Student: An exposed isoleucine sits amid the binding site on EutK, an ethanolamine utilization microcompartment protein from an unclassified Buttiauxella.

The target sequence is MMNSLGLLEVYGLVAGIDAADAMLKAANVRLLSHEVLNPGMVTLVVEGDLAACRAALDAGSAAASRTGRVISRKELGRPDEDIERLVCGFGRKPAVKKPQYTQPLLDALETQAHGMTVGEVAAHFNWPLEEAKAQLDALFRDGKLRKRSSRYRLKPD

The starting minibinder, of 85 residues, is SEEEEKEIAKYAAKELLKGIKFFEKNFKKMSEEGREIATIILNKHAFQMDLPIMLKHLSDEELKELREAAKELKKKGYDVLAFLN

In silico complex, binder last:
Amino acid sequence: MMNSLGLLEVYGLVAGIDAADAMLKAANVRLLSHEVLNPGMVTLVVEGDLAACRAALDAGSAAASRTGRVISRKELGRPDEDIERLVCGFGRKPAVKKPQYTQPLLDALETQAHGMTVGEVAAHFNWPLEEAKAQLDALFRDGKLRKRSSRYRLKPD
Amino acid sequence: SEEEEKEIAKYAAKELLKGIKFFEKNFKKMSEEGREIATIILNKHAFQMDLPIMLKHLSDEELKELREAAKELKKKGYDVLAFLN
């Protein structure tokens, strides 16, 4: 059974950071997703019961209004199955689908000529830093990556 | 265009500086989960906007402020710009 979702879009990195912290403090919600779009636009998605999502959105909107600008807010009472799949993929590790992250991680590294740090990988996939490090180190141990100055790159053929 | 890319990078650099300074200044008031999210947001921004390119658009004083705030956050366990040095 899926809880409600709250979506908040804000303009400004300060607004995004302040809003995310405010939402988490104000209500019993879980931050499932955070996206940064060009440049300085932050989208936050929280999960909880409907009242919690509304309280979180109120708090986050108030914080973002002081430090930047609220672009939009929306409540989703019972998201359909496709939305649930998308949201559940953000910000947490799938319990049973370990190999599915190997190829997306390799694909992301192919698009970055200068490679990626642990923090950049965590940001790209919305992972805890420990998960990003574990994924990168596993590929490094497998001989698929090289590491230089804290950046992981695909090995040339 | 090249001129548009330059303006975007300059704006992105100023946003990054403001974000890191806000995080460092408000660190004690933030929850632990909020600190983790702030770290991710700042790294996503740096990744998407190519940090080395952005840094070219900051003054020496701004770079010093950025490095000092990032260093303080790293001491507290939050590596917001791992390749900044």

How does the binder meet that isoleucine?

Tutor: Binder F22, A38, I41 and L42 gather around it, at target position 17. Helix 2 of the binder also follows the target strand through H34, E35 and V36. All structures and outcomes here are computed, not measured, with each change judged by how a structure prediction model rates the interface.

Student: The first step makes I41L and Q48K in helix 2. What happens?

Tutor: I41 lies against target I17 and V42, while Q48 hydrogen-bonds to the backbone of target V36. The pair is predicted to stabilize the complex, giving a new working design. Those contacts persist in a shifted pose, and K48 adds a salt bridge to target E35. Charge pairing plausibly helps, though leucine's different shape may contribute.

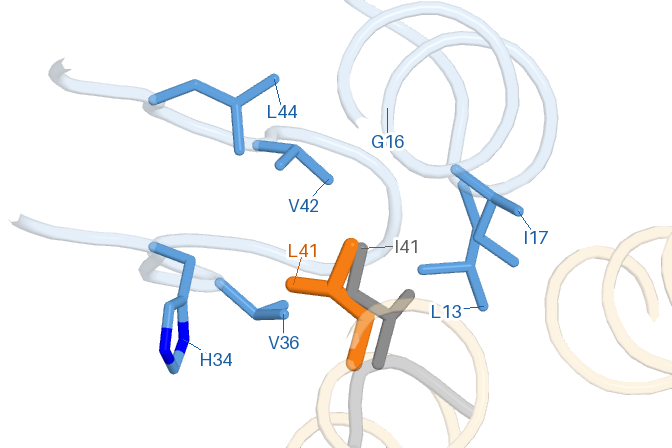
I41L is shown with the old side chain gray, the new one orange and target residues, including I17 and V42, blue. These views use one predicted model apiece and draw its polar contacts as dashes; the description keeps to bonds found in a majority of the models.

Student: What about Y11F, F22S and N43Q?

Tutor: In helix 1, binder Y11 touches target P39, and F22 covers target V14, I17 and D18. N43, in helix 2, meets target L129. Predicted affinity is about the same, so the working design stays. The pose shifts: F11 reaches target Y11 and P39, S22 retains only target V14, and Q43 grazes target A123. The other changes may offset the lost ring.

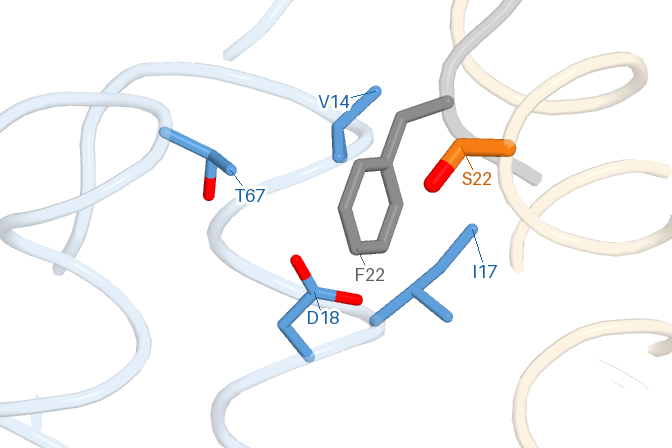
F22S appears beside target V14, I17 and D18.

Student: And F22K with A82S?

Tutor: F22 rests on the target helix around I17, while loop residue A82 has no lasting contact. The modelled interface deteriorates sharply. K22 forms a salt bridge with target D18 but leaves V14 and I17, suggesting that this charge pair poorly replaces nonpolar packing.

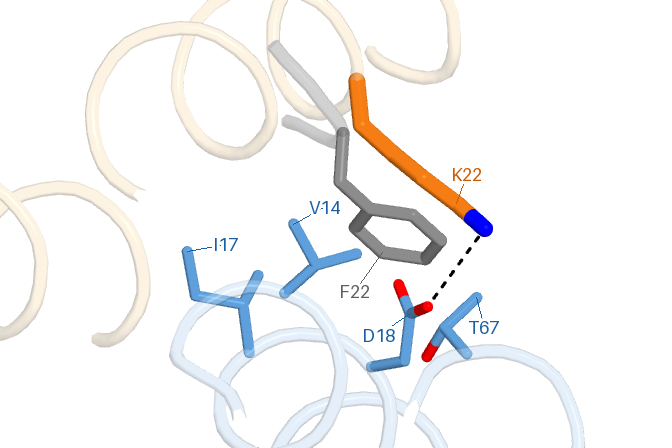
F22K is drawn with target V14, I17 and D18.

Student: How do A38F, K44R and F83H fare?

Tutor: A38 touches target I17, K44 bonds to target H34 and E35, and loop residue F83 has no regular partner. This variant is expected to be a much weaker binder. It cannot be placed reliably, so crowding of target I17 by F38 is only a guess.

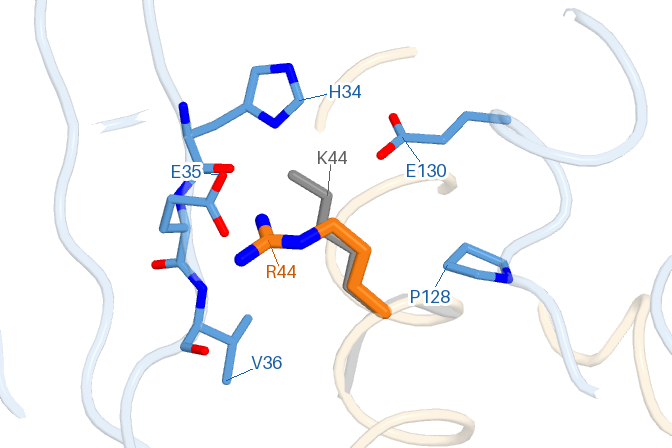
K44R is laid onto the earlier pose near target H34, E35 and V36.

Student: Suppose the changes are F22V and E33Q.

Tutor: F22 spans target V14, I17 and D18, and E33 in helix 2 leans on target L24. Predicted affinity is lower. V22 merely brushes target V14 and D18, and Q33 scarcely reaches target L24, so thinner packing is a likely cause.

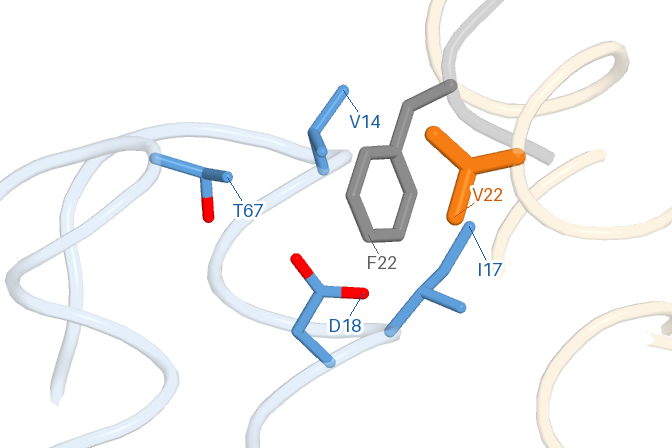
F22V faces target V14, I17 and D18.

Student: What follows from K18P, F22P and L42K?

Tutor: K18 skims target V14, F22 covers the patch around target I17, and L42 contacts target L13 and I17. The combination is predicted to diminish binding greatly, and no dependable pose emerges. Prolines lack the backbone hydrogen that helices rely on, and lysine brings charge to a nonpolar surface; either could be responsible.

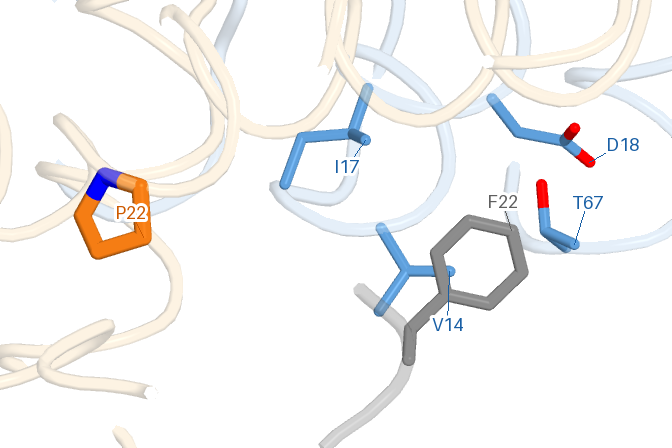
F22P is overlaid on the earlier pose beside target V14, I17 and D18.

Student: What do E33G and I40V do?

Tutor: These helix 2 residues touch target L24 and H34, respectively. The modelled interface holds roughly steady, and neither change is kept. G33 hardly meets target L24, while V40 still rests on target H34. Both positions seem to tolerate smaller residues.

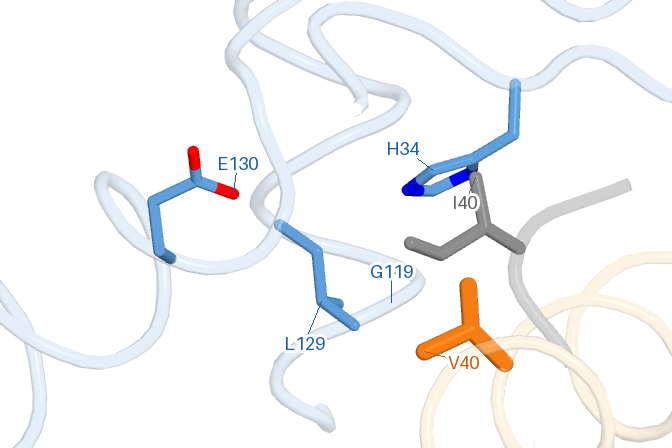
I40V is shown with target H34 and L129.

Student: And F22D, N43S and F83M together?

Tutor: F22 sits over target V14, I17 and D18, N43 meets target L129, and F83 lies outside the interface. The set is predicted to destabilize the complex severely. The pose moves, and none of the new residues holds a contact. Aspartate probably suits neither the nonpolar patch nor the like charge of target D18.

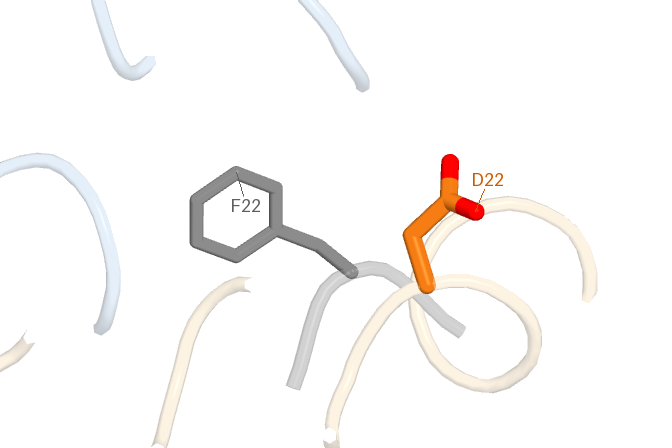
F22D is shown with the old binder laid onto the new pose.

Student: How about A12V, I40L and F47W?

Tutor: A12 in helix 1 touches target P39; in helix 2, I40 touches target H34 and F47 has no consistent partner. A weaker binder is expected. V12 stays on target P39 and W47 remains unengaged, but L40 trades target H34 for A122 as the pose shifts. That move may be costly, though no change is isolated.

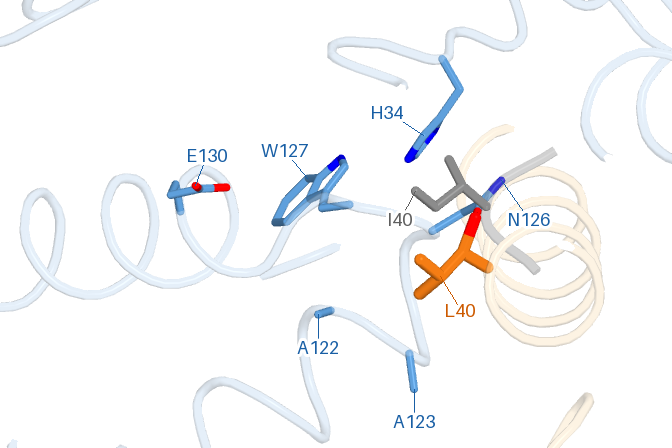
I40L appears with target H34 and A122.

Student: What comes of F22W with A38R?

Tutor: Both original residues contact target I17, with F22 also on V14 and D18. Predicted affinity is far lower. The binder's placement is too uncertain to give contacts, but two enlarged side chains may overfill the space around target I17.

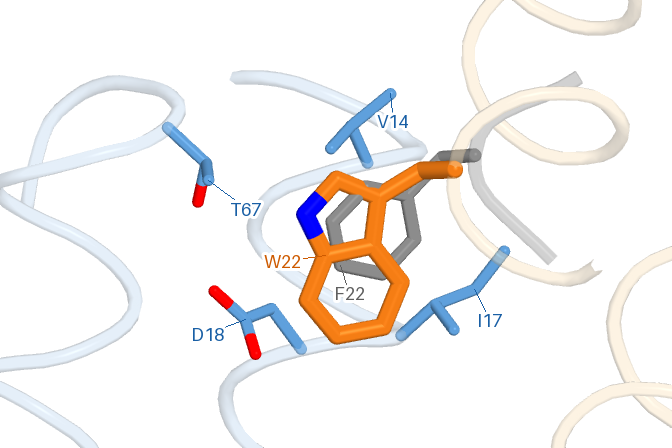
F22W is superimposed on the earlier pose near target V14, I17 and D18.

Student: And G19N, F22Y and N43H?

Tutor: G19 lightly touches target V14 and I17, F22 packs against both a helical turn later, and N43 meets target L129. The modelled interface deteriorates greatly. Without a trustworthy pose, contacts cannot explain it. Tyrosine keeps the ring, but its hydroxyl or the added bulk at binder position 19 might fit badly.

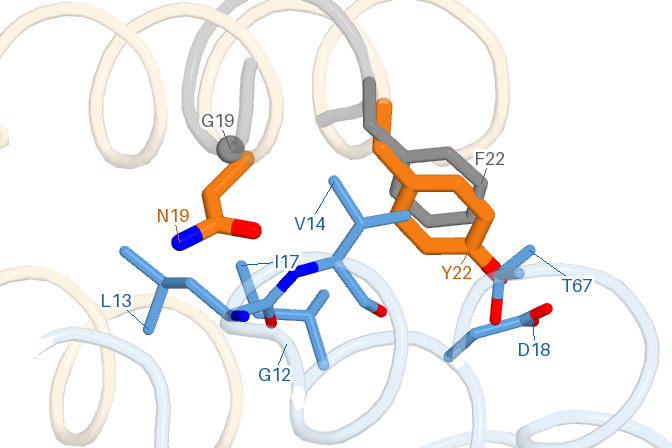
F22Y and G19N are laid onto the earlier pose by target V14, I17 and D18.

Student: What happens with F22E, I40L and F83Y?

Tutor: F22 covers target V14, I17 and D18, I40 meets target H34, and F83 has no stable contact. These changes are predicted to diminish binding sharply. The binder adopts a different pose, with E22 and Y83 unengaged and L40 just grazing target H34. As with aspartate, negative charge near target D18 may be the trouble.

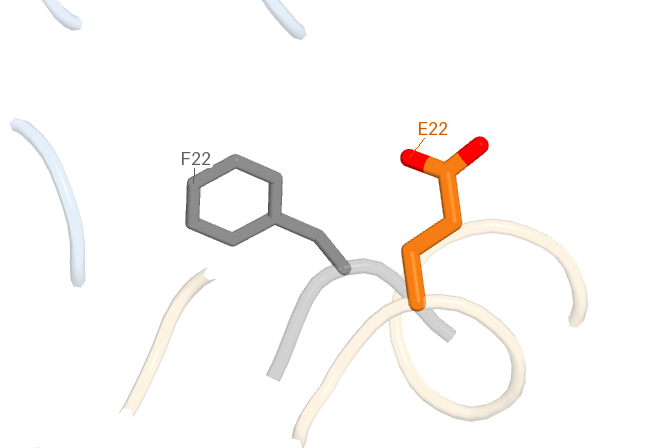
F22E is drawn with the old binder overlaid on the new pose.

Student: Where do E15P, I37V and I40P lead?

Tutor: E15 hydrogen-bonds to the backbone of target L13, while I37 and I40 rest on target L31 and H34. The result is expected to be a far weaker binder. P15 loses that hydrogen bond, although V37 touches target A20, L31 and H34, and P40 keeps its partner. A proline in each helix likely distorts the scaffold despite those contacts.

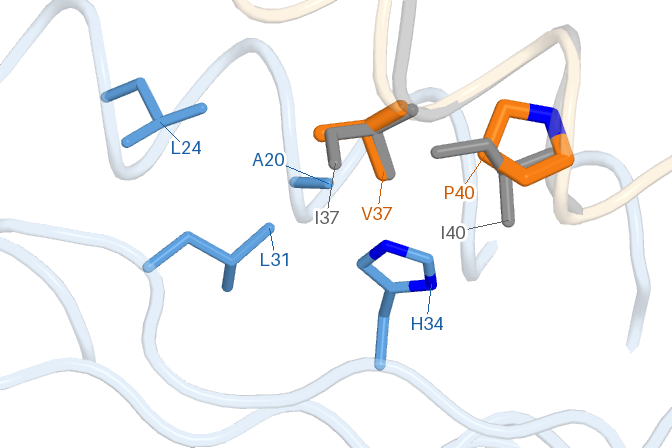
I37V and I40P appear near target A20, L31 and H34, with the old binder on the new pose.

Student: What of A12F, F47V and K48V?

Tutor: A12 meets target P39, F47 is unengaged, and K48 bonds to target E35 and the V36 backbone. Predicted affinity is much lower. F12 still contacts target P39, but binder I8, Y11 and H45 lose it, and V48 makes neither of lysine's bonds. The ring may displace its neighbours while valine loosens the hold on the strand.

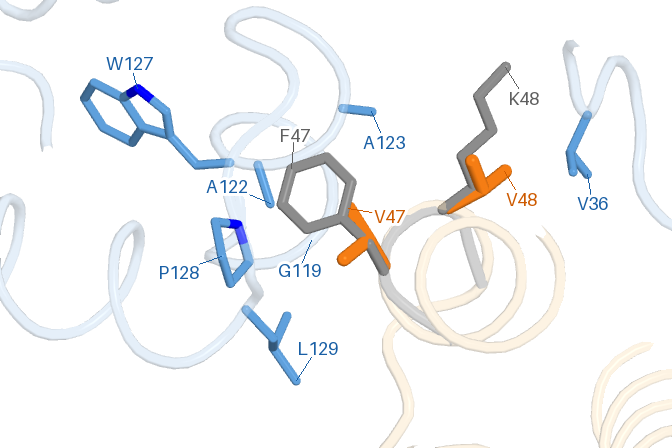
F47V and K48V appear near target V36, with the old binder on the new pose.

Student: And Y11Q, K29S and I40S?

Tutor: Binder Y11 lies on target P39, the K29 backbone hydrogen-bonds to target K25, and I40 touches target H34. Together the changes are predicted to boost binding, and all three enter the working design. Those contacts survive, S40 adds a hydrogen bond to target H34, and binder H45 gains target V36. Serine's hydroxyl may suit the polar histidine ring, but cannot take sole credit.

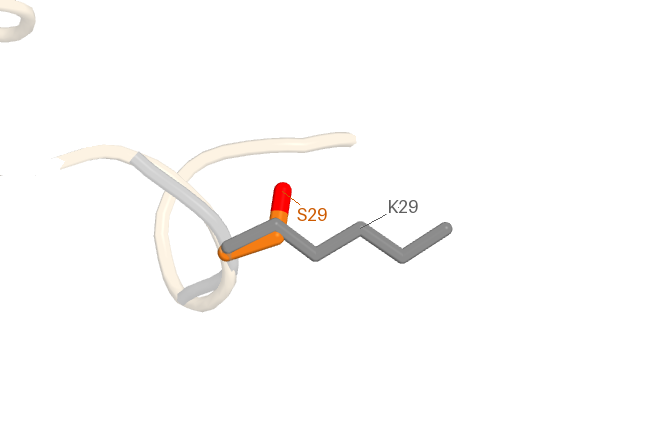
K29S is shown in close-up.

Student: How do E15Q and H45N compare with that design?

Tutor: E15 bonds to the target L13 backbone and touches G40, while H45 lies against target L13, V36 and P39. The pair is predicted to destabilize the complex. Q15 keeps its hydrogen bond, and N45 bonds to the target G40 backbone but leaves P39. In the shifted pose, binder Q11, K48 and M49 lose target P39, E35 and N38, respectively, perhaps outweighing the gains.

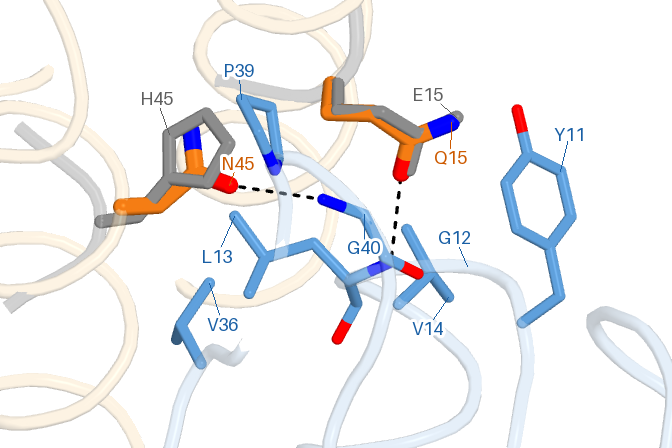
H45N and E15Q appear near target L13, V36, P39 and G40, with the old binder on the new pose.

Student: What if H45N comes with K10E and M49F?

Tutor: H45 contacts target L13, V36 and P39, K10 in helix 1 has no steady partner, and M49 meets target N38 and P39. Predicted affinity is essentially unchanged, so the working design stands. N45 keeps only target L13, and binder K48 again loses its salt bridge. F49 covers target V36, N38 and P39, which may compensate.

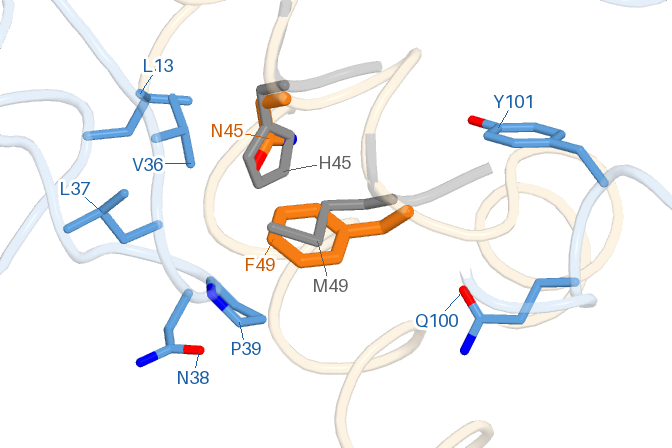
M49F and H45N appear near target L13, V36, N38 and P39, with the old binder on the new pose.

Student: Which design comes out best overall?

Tutor: The one carrying Y11Q, K29S, I40S, I41L and Q48K. It is expected to be a stronger binder than the start, and its interface is confidently modelled.

Its sequence is SEEEEKEIAKQAAKELLKGIKFFEKNFKSMSEEGREIATSLLNKHAFKMDLPIMLKHLSDEELKELREAAKELKKKGYDVLAFLN

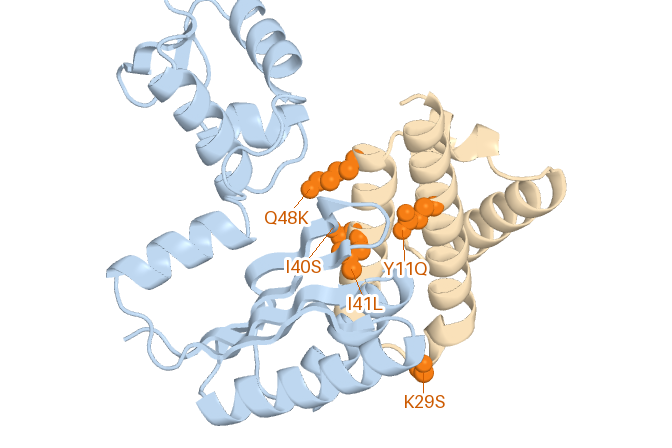
The final complex shows the target pale blue, the binder pale orange and the changed side chains as orange spheres.

Student: So what does this target want from a binder?

Tutor: The predictions favor nonpolar cover around target I17, from binder F22, L41 and L42, with small residues at 19 and 38. Phenylalanine is the safest choice at 22, although serine is tolerated in one combination. Along the target strand, they favor polar partners: binder S40 for target H34, and lysines at 44 and 48 for target E35 and the nearby backbone. Binder A12, H45 and M49 enclose target P39, while binder E15 and S31 hydrogen-bond to target L13 and D21.

They disfavor charge at binder position 22, prolines within the helices, and extra bulk at 12, 19 or 38. Since every step combines changes, each preference remains an inference.